A loop that sets charged side chains beside hydrophobic ones poses a mixed chemical problem: a binder must cover the nonpolar surface while leaving charges and backbone groups either paired or in water. The target here, a venom toxin from the scorpion group Iurida, presents such a site to an antibody Fv. All structures and outcomes below are computed rather than measured, with effects on binding inferred from models of each complex.

Target sequence: MKYFIVLCLVSVTLAEEKSACQLHRERELAKEAIPGRLVPECEEDGSYKAMQCHSGGSRFCQCWGEDGTILTAPSTRLTACKCIREKATAEERGKHMVGVFVPDCEPDGTYLKKQCWPSTGHCWCADKDGNKVTEPTRSGVQCE

Starting Fv: VH: QVQLVQSGAEVKKPGSSVKVSCKASGGTISELVISWVRQAPGQGLEWMGGIDPIADMTNYAQKFQGRVTITADESSAYMELSSLRSEDTAVYYCATRDTRIPSLALAYWGQGTLVTVSS VL: DIQMTQSPSTLSASVGDRVTITCRASQNIDDDLAWYQQKPGKAPNLLIYKADSLQTGVPSRFSGSGSGTEFTLTISSLQPDDLATYYCQQYYRPFTFGQGTKVEVK

The two are predicted to dock like this:
């Protein structure tokens, strides 16, 4: 007598749940285009894209948080938002914690070459994407 | 933060045109979305149109389509209303949103420009 | 165009009263609604955006609620400085304003 162990492979057709960004984008796309209406761009995972730019070929962009909060004024000088987004997250965490590392950003949104963590006294050199290119040290560092 | 300053009051004859200007301090007009709203004496507010210089987009209320032209340069936004009638007597406002909030609501307003159309 | 109808047109209230003004849209506008305060001879002043969000610098006695087609502005305890005309405005499909509600002192 052969018992089949029925693997409960529940073929649950999971209803595709749209992210906050995807729902926001849908609502804005359903509306008439008018001056100032921004249609947010979403990442493939459904989070808000960090750099949100005006349509129509303008280089005028803002940095947005993962939750859709606006982090910067509009600017033509932005080339990246990773540092600005990381800085905003660190500053929010710092409201509840002491000694949080807060990255320093260039006006164009890239990482400053020299990064320091004041509570530890350590500094290091970083590339434009924030990757360490030297080991953290308390003995001073010259970048570039 | 942003302050909008408009040109002075005007008296016009029926059939003529008026051009009202709006300047920004604490910001640059070519970076702002500017709406124009009018208010006849003792009456409510009426949106006329708006301009987004960054997106190169202009939109007009249907009531004013064909009579209103909204433009901007680096220093000023302009609203020109042609073929004036007595019912165009109103205070004309320029206004803009707060770019730090996700809303088209009009956070900053100019002081208003009275345009009187009389024979 | 989306019509915005405010109620009442005129409201008499005493200092300290709770004041409620309603705004009805002729079709769904989601939460794309703003409330403005205007005093005679002055430009409108933004109070509420996105139906229920308080603009920076606006006293906390002001609040907004609603979505879809029905919206409410509430002043929890009327102050003398709140005597003004109030306008709702939709920004869902170009802009339209309500006709206004004048708040007067009894």
């Amino acid at each position: 007598m052969k018992y089949f162990i029925v693997l409960c492979l529940v073929s649950v057709t999971l209803a595709e749940e749209k992210s906050a960004c995807q729902l926001h984008r849908e609502r804005e796309l359903a509306k008439e285009a008018i001056p100032g209406r921004l249609v947010p761009e979403c990442e493939e995972d459904g989070s808000y894209k960090a750099m949100q730019c005006h349509s129509g070929g303008s280089r005028f962009c803002q940095c947005w948080g993962e939750d859709g909060t606006i982090l910067t004024a509009p600017s033509t000088r932005l080339t990246a938002c990773k540092c600005i987004r990381e800085k905003a997250t660190a500053e929010e965490r710092g409201k509840h914690m002491v000694g949080v590392f807060v990255p320093d950003c260039e006006p164009d949104g890239t990482y400053l070459k020299k990064q320091c963590w004041p509570s530890t006294g350590h500094c290091w050199c970083a590339d434009k994407d924030g990757n360490k290119v030297t080991e953290p040290t308390r003995s001073g560092v010259q970048c570039e | 933060q942003v302050q909008l300053v408009q040109s002075g009051a005007e008296v016009k004859k029926p059939g003529s045109s008026v051009k009202v200007s709006c300047k920004a301090s604490g910001g640059t007009i070519s970076e702002l979305v500017i709406s124009w709203v009018r208010q006849a004496p003792g009456q409510g507010l009426e949106w006329m149109g708006g301009i987004d210089p960054i997106a190169d987009m202009t939109n007009y209320a249907q009531k004013f389509q064909g009579r209103v032209t909204i433009t901007a340069d680096e220093s000023s936004a302009y609203m020109e209303l042609s073929s004036l009638r007595s019912e165009d007597t109103a205070v004309y406002y320029c206004a803009t949103r707060d770019t730090r909030i996700p809303s088209l609501a009009l956070a900053y307003w100019g002081q208003g420009t009275l345009v009187t159309v009389s024979s | 165009d989306i019509q915005m109808t405010q109620s009442p047109s005129t409201l008499s209230a005493s200092v300290g009263d709770r004041v409620t003004i309603t705004c009805r849209a002729s079709q769904n506008i989601d939460d794309d609604l703003a409330w403005y305060q205007q005093k005679p001879g002055k430009a409108p002043n933004l109070l509420i955006y996105k139906a229920d969000s308080l603009q920076t610098g606006v006293p906390s006695r002001f609040s907004g609620s609603g979505s879809g087609t029905e919206f409410t502005l509430t002043i929890s305890s009327l102050q003398p400085d709140d005597l003004a005309t109030y306008y709702c405005q939709q920004y869902y499909r170009p802009f339209t304003f309500g006709q206004g509600t004048k708040v007067e002192v009894k």

Binder residues carry H: for the heavy chain or L: for the light chain, and target residues have no prefix. Numbering is sequential along each chain. Each variant is made from the incumbent, the best design so far, and compared with it.

At the start, both chains gather around the target loop from Lys31 to Arg37. The heavy chain also reaches His54, Phe60, Gln62 and Pro74.

H:Asn59Asp/L:Pro94Ile is a poorer predicted binder than the starting design. H:Asn59 originally rests against Pro35, and L:Pro94 of CDR-L3 against Glu32 and Ile34. The variant cannot be placed reliably, so its contacts are unknown. A new carboxylate by the nonpolar Pro35 or a bulky branch by Ile34 could be responsible.

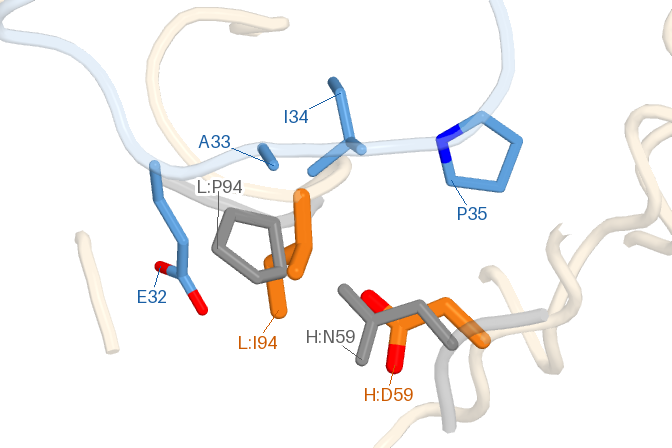
H:Asn59Asp/L:Pro94Ile near Glu32, Ile34 and Pro35, with old side chains in gray, new ones in orange and target residues in blue. The close-ups each come from a single predicted structure, whose polar contacts are dashed; the text follows the consensus of the predictions, so the two can differ.

H:Asp52Pro/L:Arg93Tyr is a far poorer predicted binder. In the incumbent, H:Asp52 of CDR-H2 lies against Pro35 and hydrogen-bonds to the Gly36 backbone, while L:Arg93 of CDR-L3 meets Glu32. No trustworthy complex emerges for the variant. Proline restricts the backbone and may distort CDR-H2, although its effect is not separated from that of the tyrosine.

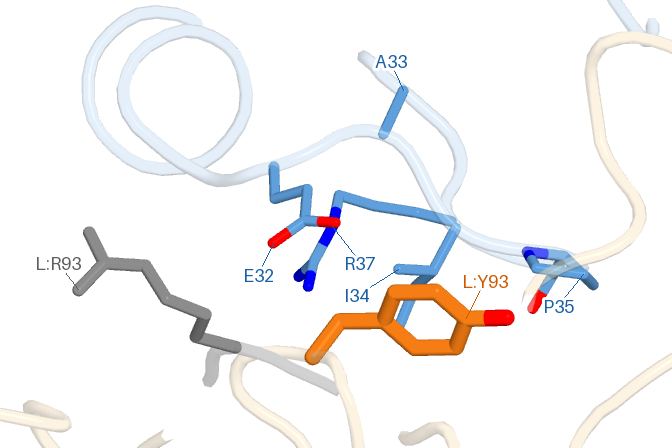
L:Arg93Tyr, with the variant overlaid on the earlier design's pose, near Glu32, Ile34 and Arg37.

With L:Tyr92Phe/L:Pro94Val, the Fv is a poorer predicted binder. L:Tyr92 contacts Lys31 and has a backbone-mediated hydrogen bond with Arg37, but the new pose is too uncertain to show whether these survive. Phenylalanine removes only a hydroxyl, whereas valine replaces the ring beside Glu32 and Ile34 with a branched side chain. Either change may unsettle CDR-L3.

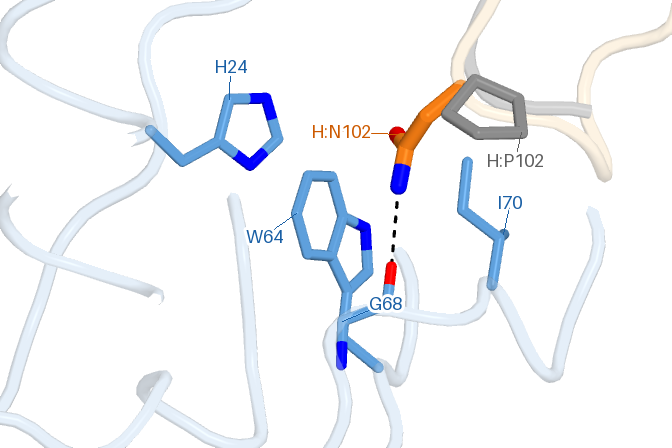
H:Pro102Asn with His24, Trp64, Gly68 and Ile70.

That comparison with the starting design also applies to H:Pro102Asn/L:Asp30Leu, which is tried just before L:Tyr92Phe/L:Pro94Val and is a comparable predicted binder. H:Pro102 of CDR-H3 only grazes Ile70, whereas asparagine lies against Trp64 and Ile70 and hydrogen-bonds to the Gly68 backbone. In CDR-L1, L:Asp30 skirts Arg27 and Lys31, and leucine settles against Arg27. Losing a negative charge near these basic residues may offset the new contacts. Neither mutation is kept.

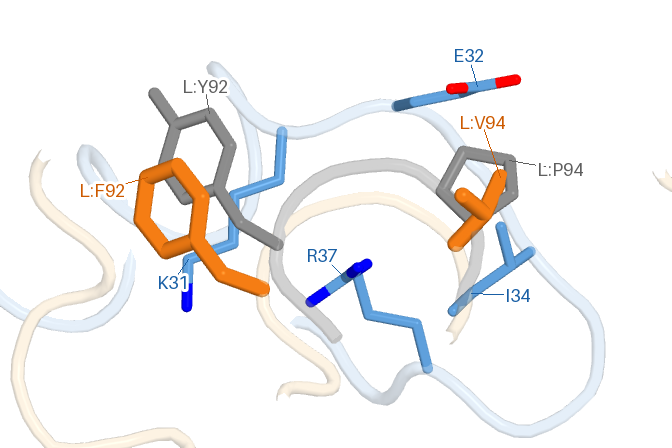
L:Tyr92Phe/L:Pro94Val with Lys31, Glu32, Ile34 and Arg37.

H:Leu104Trp/L:Phe95Trp yields a far poorer predicted binder. Both original side chains converge on Ile34, and H:Leu104 of CDR-H3 also touches Gly36 and Arg37. The variant has no dependable binding geometry, plausibly because two indole rings overfill the space that receives the target loop.

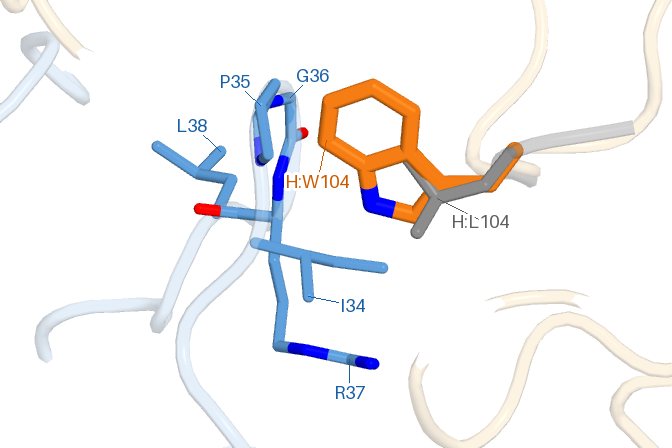
H:Leu104Trp, with the variant overlaid on the earlier design's pose, beside the target segment from Ile34 to Leu38.

The variant H:Asn59Phe/H:Pro102Arg/L:Pro94Ala is a poorer predicted binder. It puts an aromatic ring at a Pro35 contact, a long cation near Ile70, and a smaller side chain where proline meets Glu32 and Ile34. With the modelled arrangement uncertain, the loss cannot be assigned to any one mutation.

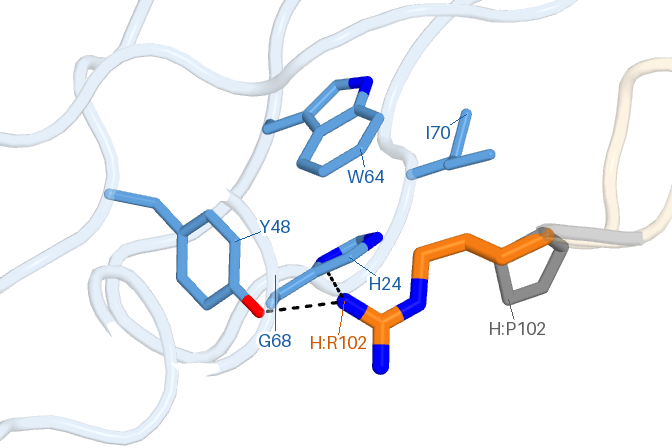
H:Pro102Arg with His24, Tyr48, Trp64, Gly68 and Ile70.

L:Pro94Thr alone makes a poorer predicted binder. The fate of the proline's contacts with Glu32 and Ile34 is unresolved, but here the cost belongs to a single position. Threonine, like isoleucine and valine, branches at the beta carbon, which suggests that bulk close to the backbone suits this part of CDR-L3 badly.

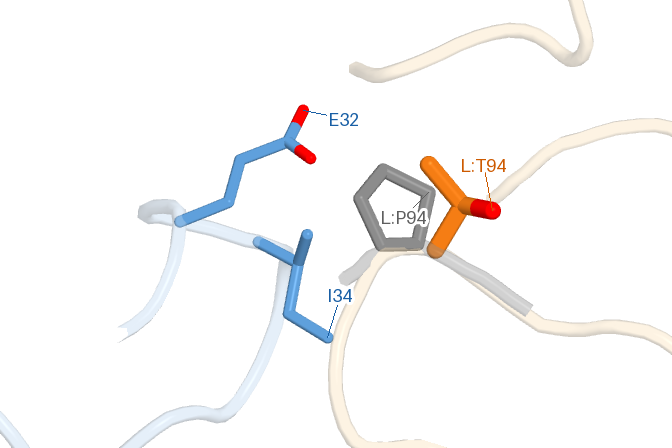
L:Pro94Thr beside Glu32 and Ile34.

L:Asp30Leu/L:Tyr91Asp is a poorer predicted binder, leaving the starting design as incumbent. L:Asp30 makes only glancing contact with Arg27 and Lys31, as does L:Tyr91 with Ile34 and Arg37, and the variant is not reliably positioned. Because the leucine appears in an earlier neutral variant, suspicion falls on L:Asp91, which may deprive CDR-L3 of a supporting ring.

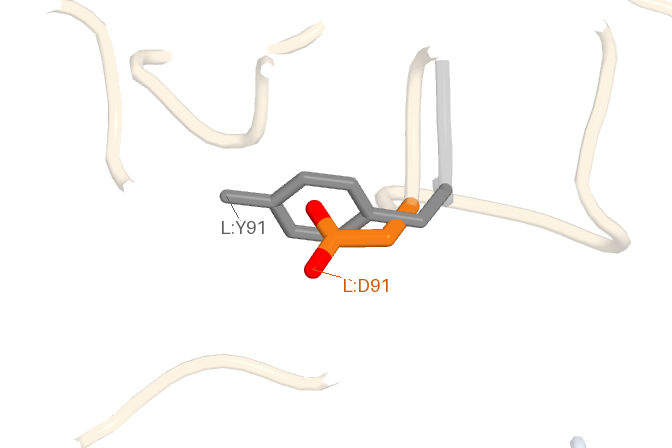
L:Tyr91Asp, with no target residue near enough to be drawn.

H:Thr99Met/H:Pro102Gln is a better predicted binder and becomes the incumbent. In CDR-H3, methionine keeps the threonine's backbone hydrogen bond to Gln62 and its contact with Pro74, and extends to His54. Glutamine, like asparagine before it, lies against Trp64 and Ile70 and bonds to the Gly68 backbone. Elsewhere, H:Arg100 gains contact with Ala73 and H:Ile54 loses His54. Longer nonpolar reach and a paired amide may both help, though neither is tested alone.

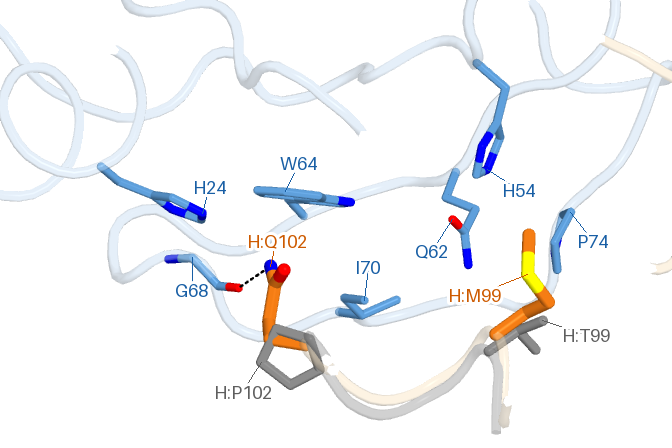
H:Thr99Met/H:Pro102Gln with His54, Gln62, Trp64, Gly68, Ile70 and Pro74.

Against this incumbent, H:Ala55Val/H:Met57Ser/H:Ile101Leu is a poorer predicted binder. H:Met57 of CDR-H2 stretches across Ala33, Ile34 and Pro35, whereas serine scarcely reaches Pro35. The other positions stay marginal, H:Val55 near His54 and Ser55, and H:Leu101 near Ile70. Lost hydrophobic cover over the loop is the likeliest explanation.

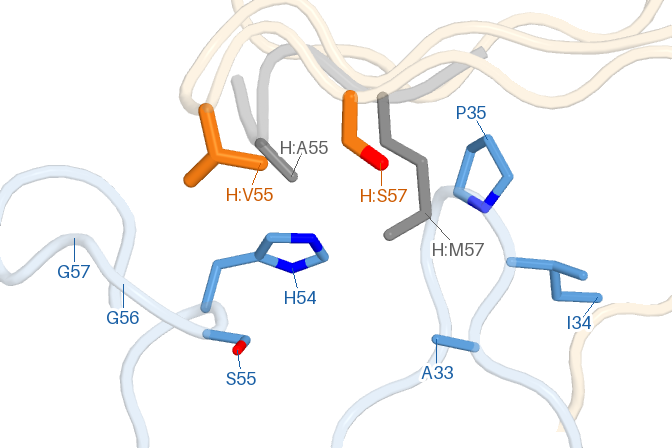
H:Met57Ser/H:Ala55Val with Ala33, Ile34, Pro35, His54 and Ser55.

H:Asn59Tyr/L:Asp32Asn/L:Tyr91Trp gives a roughly equivalent predicted binder and is not carried forward. H:Tyr59 retains Pro35, adds Ile34 and hydrogen-bonds to Glu32. L:Trp91 turns a slight contact with Arg37 into a backbone hydrogen bond, and H:Ile54 picks up His54, Ser58 and Pro74. However, the salt bridge from L:Asp32 to Lys31 becomes an ordinary hydrogen bond, which may cancel these gains.

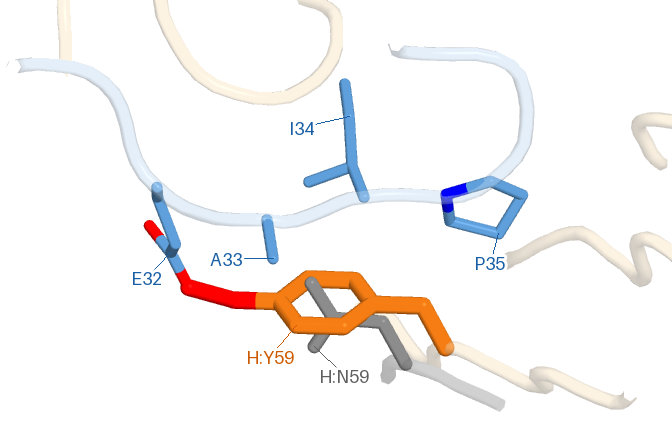
H:Asn59Tyr with Glu32, Ala33, Ile34 and Pro35.

H:Thr58Ile/H:Arg100Thr/L:Pro94Ser is a better predicted binder, and all three mutations are kept. Their own contacts do not explain the result: H:Ile58 loses a faint touch on Pro35, H:Thr100 meets Ala73 as arginine does, and L:Ser94 gives up Glu32 and only brushes Ile34. The unmutated H:Ile54 gains His54, Pro74 and a backbone hydrogen bond to Ser58. The Fv may therefore sit differently, although the same gains occur in the preceding neutral variant.

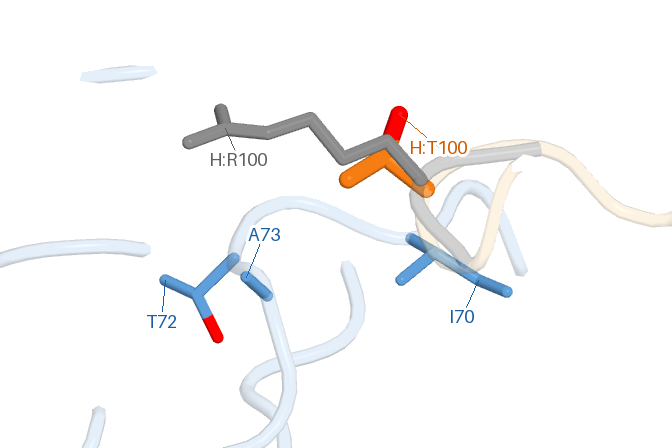
H:Arg100Thr with Ile70, Thr72 and Ala73.

Introducing H:Gly50Tyr/H:Gln102Phe produces a far poorer predicted binder, with no credible pose. H:Gly50 of CDR-H2 sits at the fringe of Pro35, where there may be no room for tyrosine. Phenylalanine could in principle cover Trp64 and Ile70, but its side chain cannot hydrogen-bond to Gly68 as an amide can. Either mutation could account for the loss.

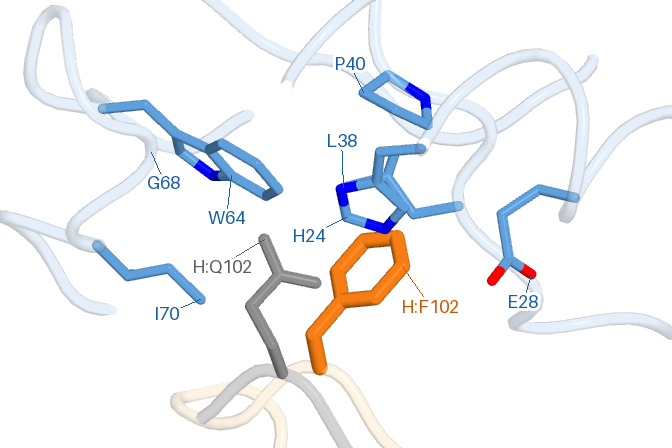
H:Gln102Phe with target residues including His24, Trp64, Gly68 and Ile70.

The single mutant H:Asp52Phe is a better predicted binder and takes over as incumbent. The aspartate's hydrogen bond to Gly36 disappears, but the ring keeps Pro35 and also lies against Gly36, His54 and Phe60. Nearby, H:Ile54 exchanges His54 and Pro74 for packing against Ser58. An aromatic ring bridging two target loops appears to be worth more here than a hydrogen-bonded carboxylate, which is costly to remove from water.

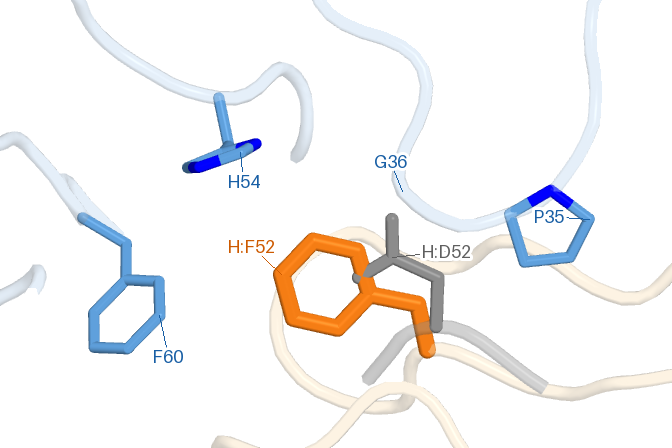
H:Asp52Phe with Pro35, Gly36, His54 and Phe60.

L:Arg93Trp/L:Phe95Met is a better predicted binder, and both mutations are retained. Tryptophan spans Lys31 and Glu32, where arginine meets only Glu32, and methionine preserves the contact with Ile34. L:Tyr92 gains a backbone-to-backbone hydrogen bond with Glu32, L:Asp32 packs against Lys31, and H:Ala55 forms a backbone hydrogen bond to Ser55, while H:Met57 loses Ile34. A broad ring over the aliphatic parts of charged side chains, together with a flexible partner for Ile34, may let the loop settle more closely.

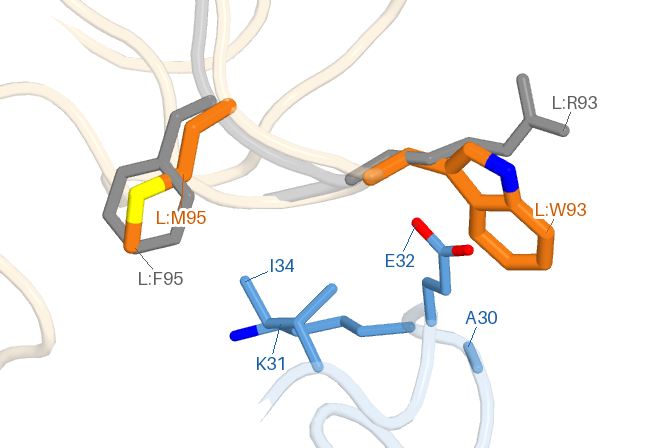
L:Arg93Trp/L:Phe95Met with Ala30, Lys31, Glu32 and Ile34.

This variant is the best overall, with a confidently modelled interface, and is a far better predicted binder than the start. It carries H:Asp52Phe/H:Thr58Ile/H:Thr99Met/H:Arg100Thr/H:Pro102Gln and L:Arg93Trp/L:Pro94Ser/L:Phe95Met.

Final Fv: VH: QVQLVQSGAEVKKPGSSVKVSCKASGGTISELVISWVRQAPGQGLEWMGGIFPIADMINYAQKFQGRVTITADESSAYMELSSLRSEDTAVYYCATRDMTIQSLALAYWGQGTLVTVSS VL: DIQMTQSPSTLSASVGDRVTITCRASQNIDDDLAWYQQKPGKAPNLLIYKADSLQTGVPSRFSGSGSGTEFTLTISSLQPDDLATYYCQQYYWSMTFGQGTKVEVK

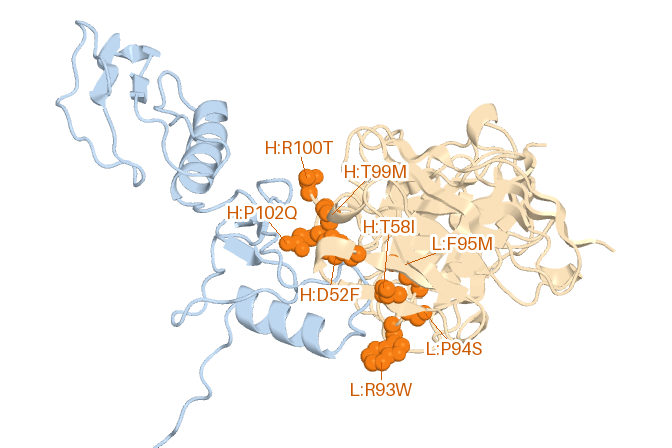
The whole final complex, with the target in pale blue, the binder in pale orange and side chains that differ from the start as orange spheres.

For this target, the predictions favor nonpolar cover over Ile34, Pro35 and Gly36. The clearest case, and the only gain isolated to one mutation, is an aromatic ring at H:52 that also reaches His54 and Phe60. H:Val33, H:Met57, H:Leu104 and L:Met95 complete the cover. At the loop's charged ends, the favored design pairs L:Asp30 with Lys31 and L:Asp32 with Lys31 and Arg37, lays L:Trp93 across Lys31 and Glu32, and makes backbone hydrogen bonds along CDR-L3. In CDR-H3, methionine at H:99 by Pro74 is favored together with an amide at H:102 by Trp64, Gly68 and Ile70.

The predictions disfavor threonine at L:94, and probably beta branching there in general, although serine is accepted. On the weaker evidence of combined mutations, they also argue against proline at H:52, a short polar residue at H:57, aspartate at L:91, and paired large aromatics at H:104 and L:95 or at H:50 and H:102. Added contacts bring no predicted gain in the variants that also remove an aspartate near Lys31, so those charges appear worth keeping.